# Fitting a minibinder to a fungal CENP-V/GFA domain

The binder covers a stretch of β-strands and loops where exposed aromatic rings lie among polar and charged side chains. This surface belongs to a CENP-V/GFA domain-containing protein from Aspergillaceae. Every structure and binding outcome here comes from computation, not experiment.

Target: MPYTGRCNCTSISITLPAQPERSVACHCLNCKKAGGGSFSINYFINQDDMTIEDPSQAMKIYHDPNTSSGNKIQRHFCSSCGSPLFTLSPKVPGKAYLKAALFDSVSKPESVFFGDKQEEWVSISTA

Starting 69-residue binder: GPLPGYIPLSEEEFPGVADLAINEAASREGTLEERKEEILRYFRERKLDFPISEKFLEQMARIAERRRQ

The two are predicted to dock like this:
Amino acid sequence: MPYTGRCNCTSISITLPAQPERSVACHCLNCKKAGGGSFSINYFINQDDMTIEDPSQAMKIYHDPNTSSGNKIQRHFCSSCGSPLFTLSPKVPGKAYLKAALFDSVSKPESVFFGDKQEEWVSISTA
Amino acid sequence: GPLPGYIPLSEEEFPGVADLAINEAASREGTLEERKEEILRYFRERKLDFPISEKFLEQMARIAERRRQ
């Protein structure tokens, strides 16, 4: 069953062949700032599994050098509505950190990283 | 400073690399301790520089056990 997510303005859609069984939660500071939430939920998937439809050519890339390691990562986002879409790292070729929030139904995380940075009032149930 | 020839990973990148290391550890039979060593070997062989706490290492090894089932 194809699994499709959209940015807030719907100009960009991303389709996977199926909903991934599990997601990953991360409390690192870069995740919080990039998404504007108290943590991130990502699908870690092969880039080749993404079918991207962007007829308005709204997708832009922010090349972010401000990471905890100094590695530059590539934050893909919708320039029309600001929705973050996915992040690529040259150090992890062929893979993408896809923002699960683009999808109406989000898979439970299998793992939670950097829970020491978790806000006291947040709790996350894992699969 | 970082070890010569090692590639530093950011905290944001680490979960994705951990997923790859877990899959490698899940590909073999082993005890929990053997899976921890496999995960550490994954990082060492690829010269990936990220401090892995014992808590995270055990978490990753237990995920590898579950994926193998």

All replacements are in the binder, and each variant is compared with the parent, the best design so far.

## 1. Positions 7, 18 and 56

Q: What follows from Ile7→Leu in the N-terminal loop, Ala18→Met in helix 1 and Phe56→Gly in helix 3?

A: The modelled interface holds about level, and the parent stays. Leu7 and Met18 still touch target Lys91 and Phe113, respectively. Position 56 gives up target Phe113 and Phe114, but binder Met60 reaches Phe113, perhaps compensating.

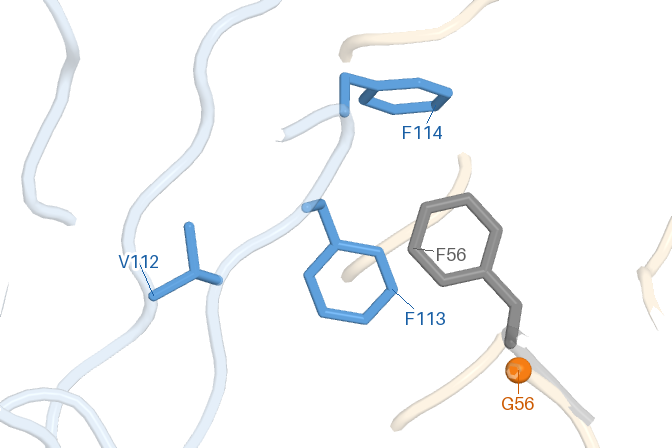
Phe56→Gly beside target Phe113 and Phe114, with the old side chain gray, the new orange and the target blue. Throughout, dashed lines are the polar contacts of just the one model drawn; some don't hold up in repeat predictions, and the text doesn't count them.

## 2. Position 13

Q: How does Glu13→Tyr in helix 1 fare?

A: It is a far poorer predicted binder, with no reliable placement. Glu13 hydrogen-bonds to target Asn71 and Ser89, makes a backbone hydrogen bond with Tyr97 and rests against Ile73. A bulky ring probably cannot reproduce that polar fit.

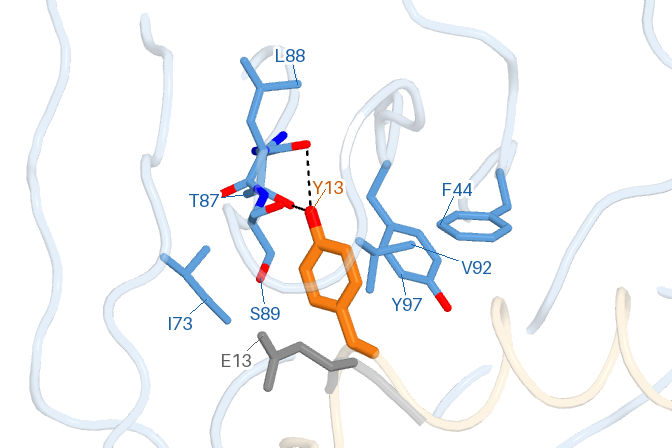
Glu13→Tyr with target Ile73, Ser89 and Tyr97.

## 3. Position 10

Q: What does Ser10→Gly do, just before helix 1?

A: Predicted binding is essentially unchanged, so the parent stays. A backbone hydrogen bond to target Ser69 fades, while binder Glu11 and Val17 settle against target Ser68 and Val92, possibly offsetting the loss.

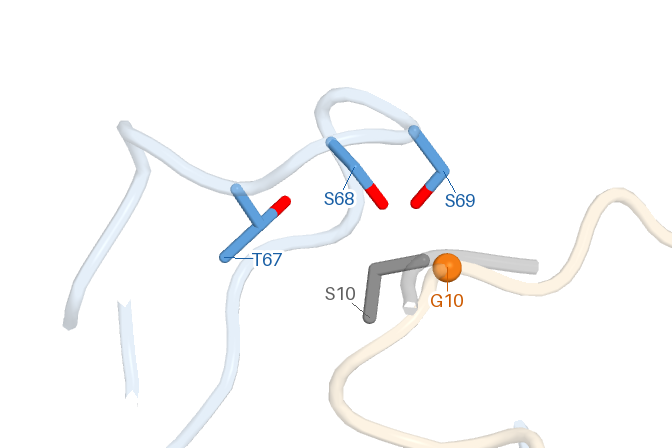
Ser10→Gly near target Ser68 and Ser69.

## 4. Positions 11, 15 and 20

Q: What about Glu11→Lys, Pro15→Tyr and Leu20→Lys, all in helix 1?

A: The modelled interface deteriorates sharply, leaving the binder's position uncertain. In the parent, Glu11 pairs with target Lys117, Pro15 meets Phe113 and Phe114, and Leu20 meets Phe44. Charge reversal could repel Lys117, though any of the replacements may contribute.

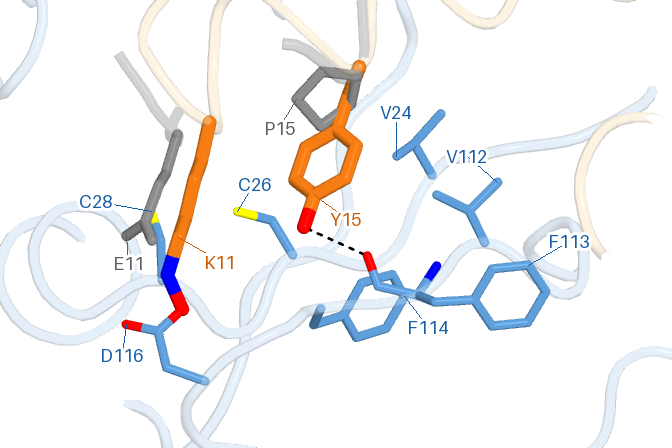
Pro15→Tyr and Glu11→Lys with target Cys28, Phe113 and Phe114.

## 5. Positions 9, 12 and 63

Q: How do Leu9→Glu in the loop, Glu12→Phe in helix 1 and Ile63→Val in helix 3 combine?

A: They are computed to be highly unfavorable, and no dependable arrangement emerges. Leu9 only grazes the target and Ile63 leans on its Glu110. Glu12 forms a salt bridge with target Arg75 that phenylalanine cannot make, a plausible cause.

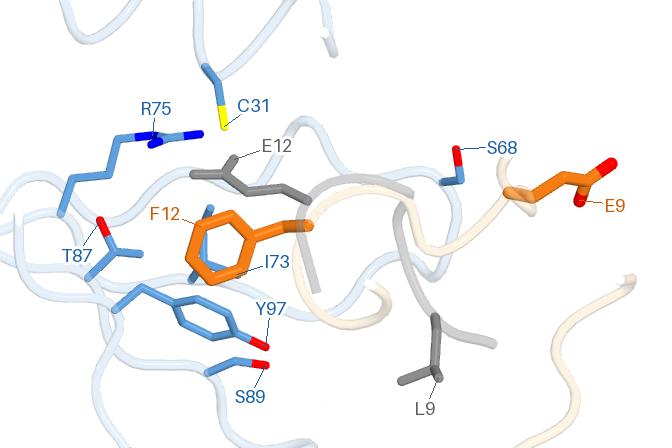
Glu12→Phe and Leu9→Glu with target Cys31, Ser68 and Arg75.

## 6. Positions 11, 13 and 19

Q: What happens with Glu11→Leu, Glu13→Ser and Asp19→Met in helix 1?

A: The set is predicted to destabilize the complex severely, and docking becomes unreliable. Removing Asp19 might ease repulsion from target Glu110, but the carboxylates that engage target Lys117, Asn71 and Ser89 disappear too.

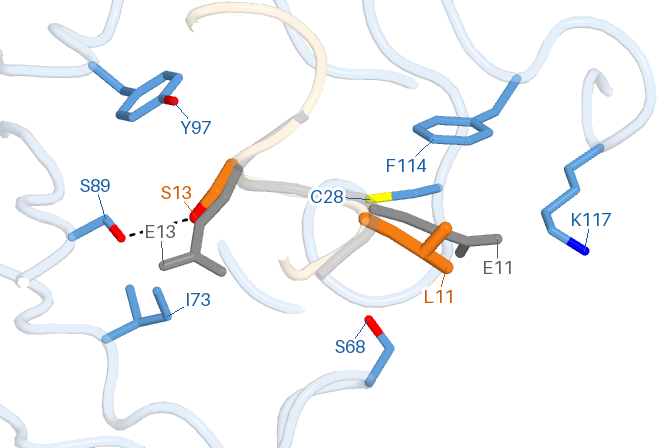
Glu13→Ser and Glu11→Leu with target Ser89, Tyr97 and Lys117.

## 7. Position 20

Q: How does Leu20→Tyr in helix 1 compare?

A: This is a poorer predicted binder. Tyrosine keeps leucine's contact with target Phe44 and adds packing and a hydrogen bond with Lys95, yet binder Asp19 leaves Phe44. The contacts do not clearly explain the decline.

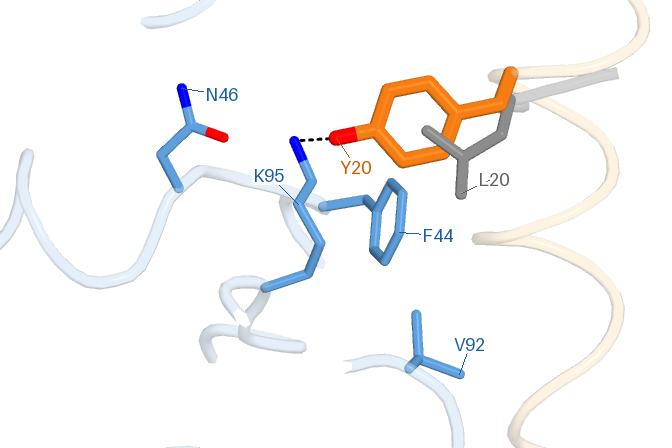
Leu20→Tyr beside target Phe44 and Lys95.

## 8. Position 56

Q: What comes of Phe56→Asp in helix 3?

A: The modelled interface improves, and this variant becomes the parent. Asp56 retains target Phe113 but releases Phe114, while binder Pro15, Gln59 and Met60 gain target Cys26, Ser111 and Phe113, respectively. A small polar residue may let its neighbors seat better. Size alone seems insufficient, since the Gly56 variant brings no gain.

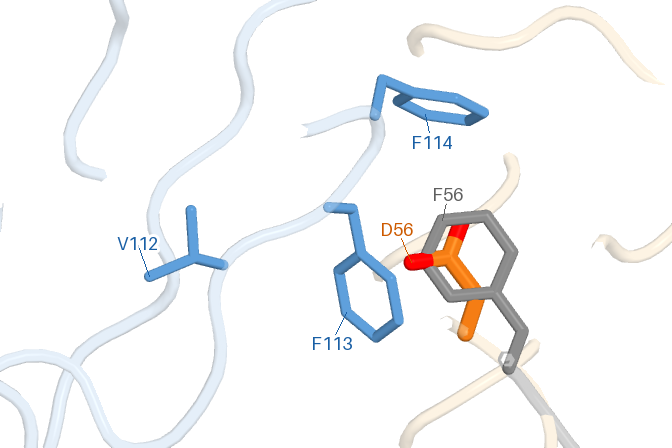
Phe56→Asp beside target Phe113 and Phe114.

## 9. Positions 14, 16 and 59

Q: What results from Phe14→Tyr and Gly16→Leu in helix 1, with Gln59→Thr in helix 3?

A: The combination is computed to be strongly unfavorable. Tyr14 keeps target Phe113 and Phe114, and Leu16 reaches Phe44, Val92, Lys95 and Tyr97. However, Thr59 lacks glutamine's hydrogen bond to the target Val112 backbone, and binder Glu13 and Leu20 lose their links to target Tyr97 and Phe44. Leu16 may wedge the helix away.

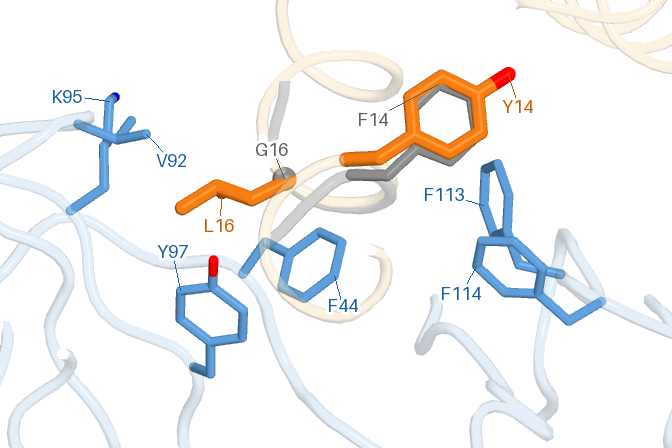
Gly16→Leu and Phe14→Tyr with target Phe44, Tyr97 and Phe113.

## 10. Positions 9, 10 and 67

Q: And Leu9→Phe and Ser10→Pro in the loop, plus Arg67→Met in helix 3?

A: Predicted binding is much poorer, without a trustworthy pose. Methionine cannot keep Arg67's salt bridge to target Glu110, and proline may disturb the backbone that bonds to target Ser69.

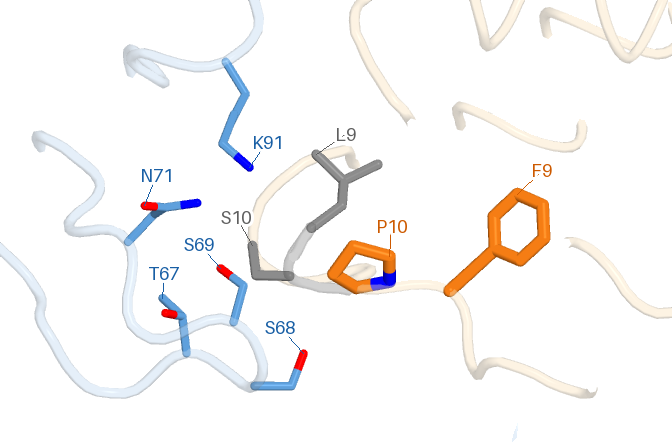
Ser10→Pro and Leu9→Phe near target Ser69, Asn71 and Lys91.

## 11. Positions 7, 8 and 51

Q: What do the loop replacements Ile7→Lys, Pro8→Asn and Pro51→Glu produce?

A: They are predicted to stabilize the complex, and all carry forward. Position 7 releases target Lys91 and binder Leu9 takes it up. Asn8 preserves the backbone bond to target Asn71, binder Ser10 hydrogen-bonds to target Asn66, and position 51 still has no lasting contact. The loop may be reseating, though no replacement can be credited alone.

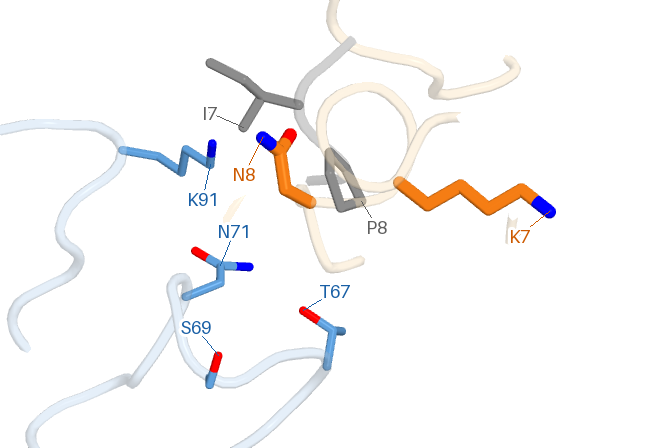
Pro8→Asn and Ile7→Lys near target Asn71 and Lys91.

## 12. Positions 13, 15 and 23

Q: How do Glu13→Trp, Pro15→Gln and Asn23→Trp in helix 1 fare?

A: The modelled interface deteriorates greatly. Gln15 gains a hydrogen bond to target Asn42, and Trp23 finds no steady partner. Trp13 lies against target Lys91, abandoning the bonds to Asn71 and Ser89, which again suggests that glutamate matters here.

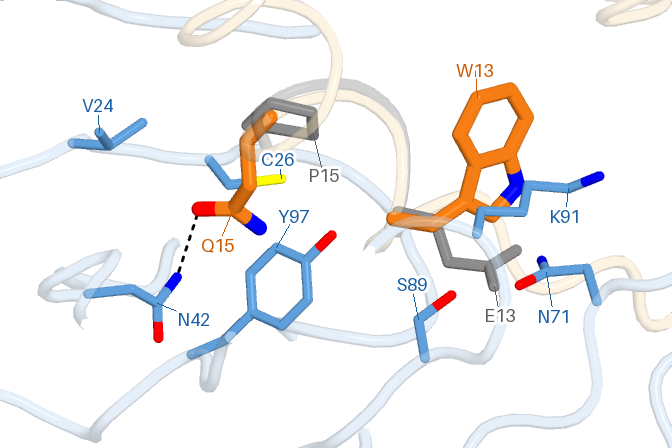
Glu13→Trp and Pro15→Gln with target Asn42, Ser89 and Lys91.

## 13. Positions 12, 18 and 63

Q: What about Glu12→Asp and Ala18→Glu in helix 1, with Ile63→Leu in helix 3?

A: A far poorer predicted binder results, its placement unresolved. Aspartate may fall short of target Arg75, Glu18 puts charge where alanine meets target Phe113, and Leu63 could alter the packing on target Glu110 and Ser111.

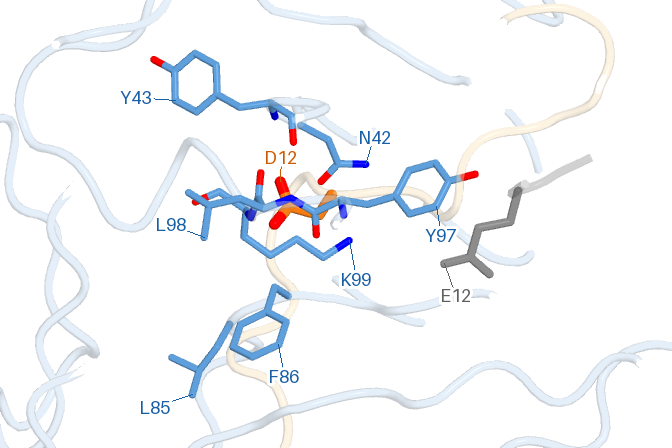
Glu12→Asp, with the variant laid onto the earlier design's pose, near target Asn42, Tyr97 and Lys99.

## 14. Positions 9, 11 and 17

Q: What follows from Leu9→Met in the loop, with Glu11→Asp and Val17→Phe in helix 1?

A: The set is computed to be unfavorable. Phe17 gains target Lys91 and Val92, but Met9 lets go of Lys91. Asp11 still touches target Cys28 and Phe114 yet loses the Lys117 salt bridge, so reach may matter alongside charge.

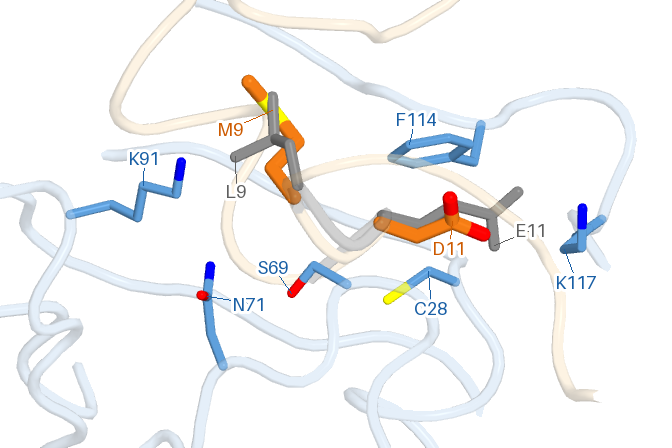
Glu11→Asp and Leu9→Met with target Lys91, Phe114 and Lys117.

## 15. Position 10

Q: What does the loop replacement Ser10→Pro do alone?

A: It is predicted to destabilize the complex. Proline rests on target Asn66 and Thr67 without serine's hydrogen bond to Asn66, and binder Asn8 and Glu13 lose their bonds to target Asn71. Since an earlier parent tolerates glycine, rigidity is the likelier problem.

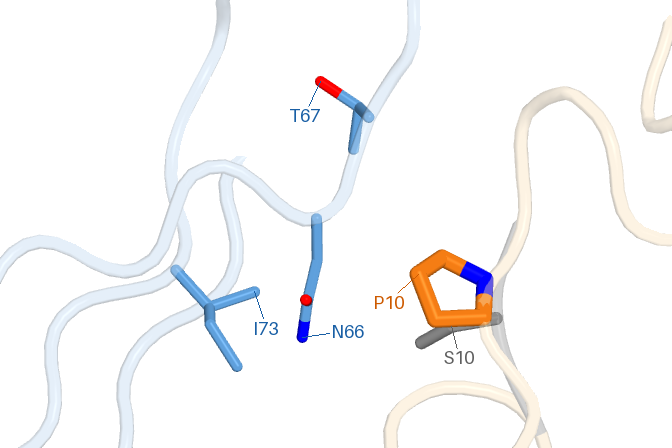
Ser10→Pro beside target Asn66 and Thr67.

## 16. Positions 5, 47 and 65

Q: How do Gly5→Asn and Lys47→Met in loops, with Glu65→Arg in helix 3, compare?

A: This is a better predicted binder, and all are kept. Asn5 and Lys7 gain backbone hydrogen bonds to target Lys91, and binder Pro15 reaches target Val24. Positions 47 and 65 make no steady contact before or after, though indirect effects remain possible.

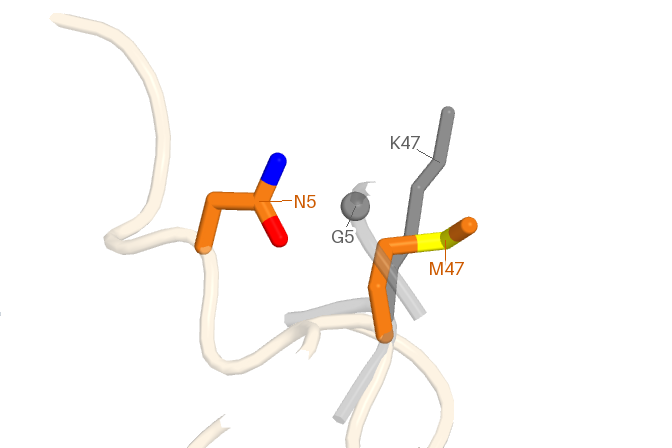
Gly5→Asn and Lys47→Met, with the old binder laid onto the new pose and no target residue close enough to draw.

## What the target wants

Variant 16 is the best overall, a far better predicted binder than the start, with a confidently modelled interface. It carries Gly5→Asn, Ile7→Lys, Pro8→Asn, Lys47→Met, Pro51→Glu, Phe56→Asp and Glu65→Arg.

Final binder: GPLPNYKNLSEEEFPGVADLAINEAASREGTLEERKEEILRYFRERMLDFEISEKDLEQMARIARRRRQ

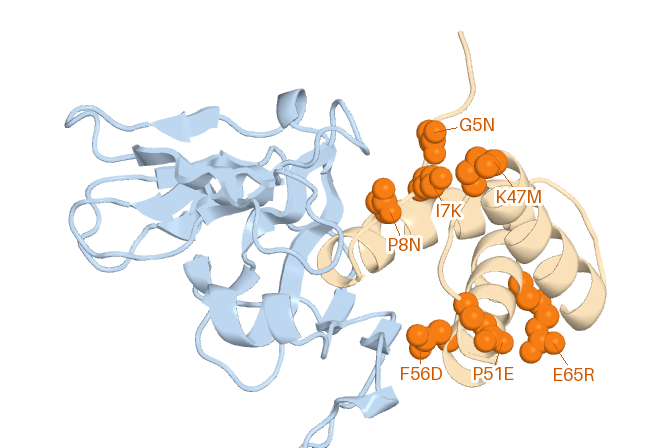
The final complex, with the target pale blue, the binder pale orange and side chains that differ from the start as orange spheres.

The predictions favor glutamates at binder positions 11, 12 and 13, facing target Lys117, Arg75 and the Asn71/Ser89 pair, respectively. Nonpolar Phe14, Pro15, Ala18, Phe50 and Met60 cover the target's Phe113/Phe114 patch, while binder Leu20 meets target Phe44.

In helix 3, they favor small, polar Asp56 and longer Gln59, which bond to the target backbone at Phe114 and Val112, with binder Ile63 and Arg67 against target Glu110. The N-terminal loop contributes backbone bonds to target Ser69 and Lys91.

Avoid aromatic rings at binder position 13, proline at 10 and tyrosine at 20. Shortening or removing the acids at 11 and 12, or enlarging Gly16, also looks risky, though that evidence comes only from combined replacements.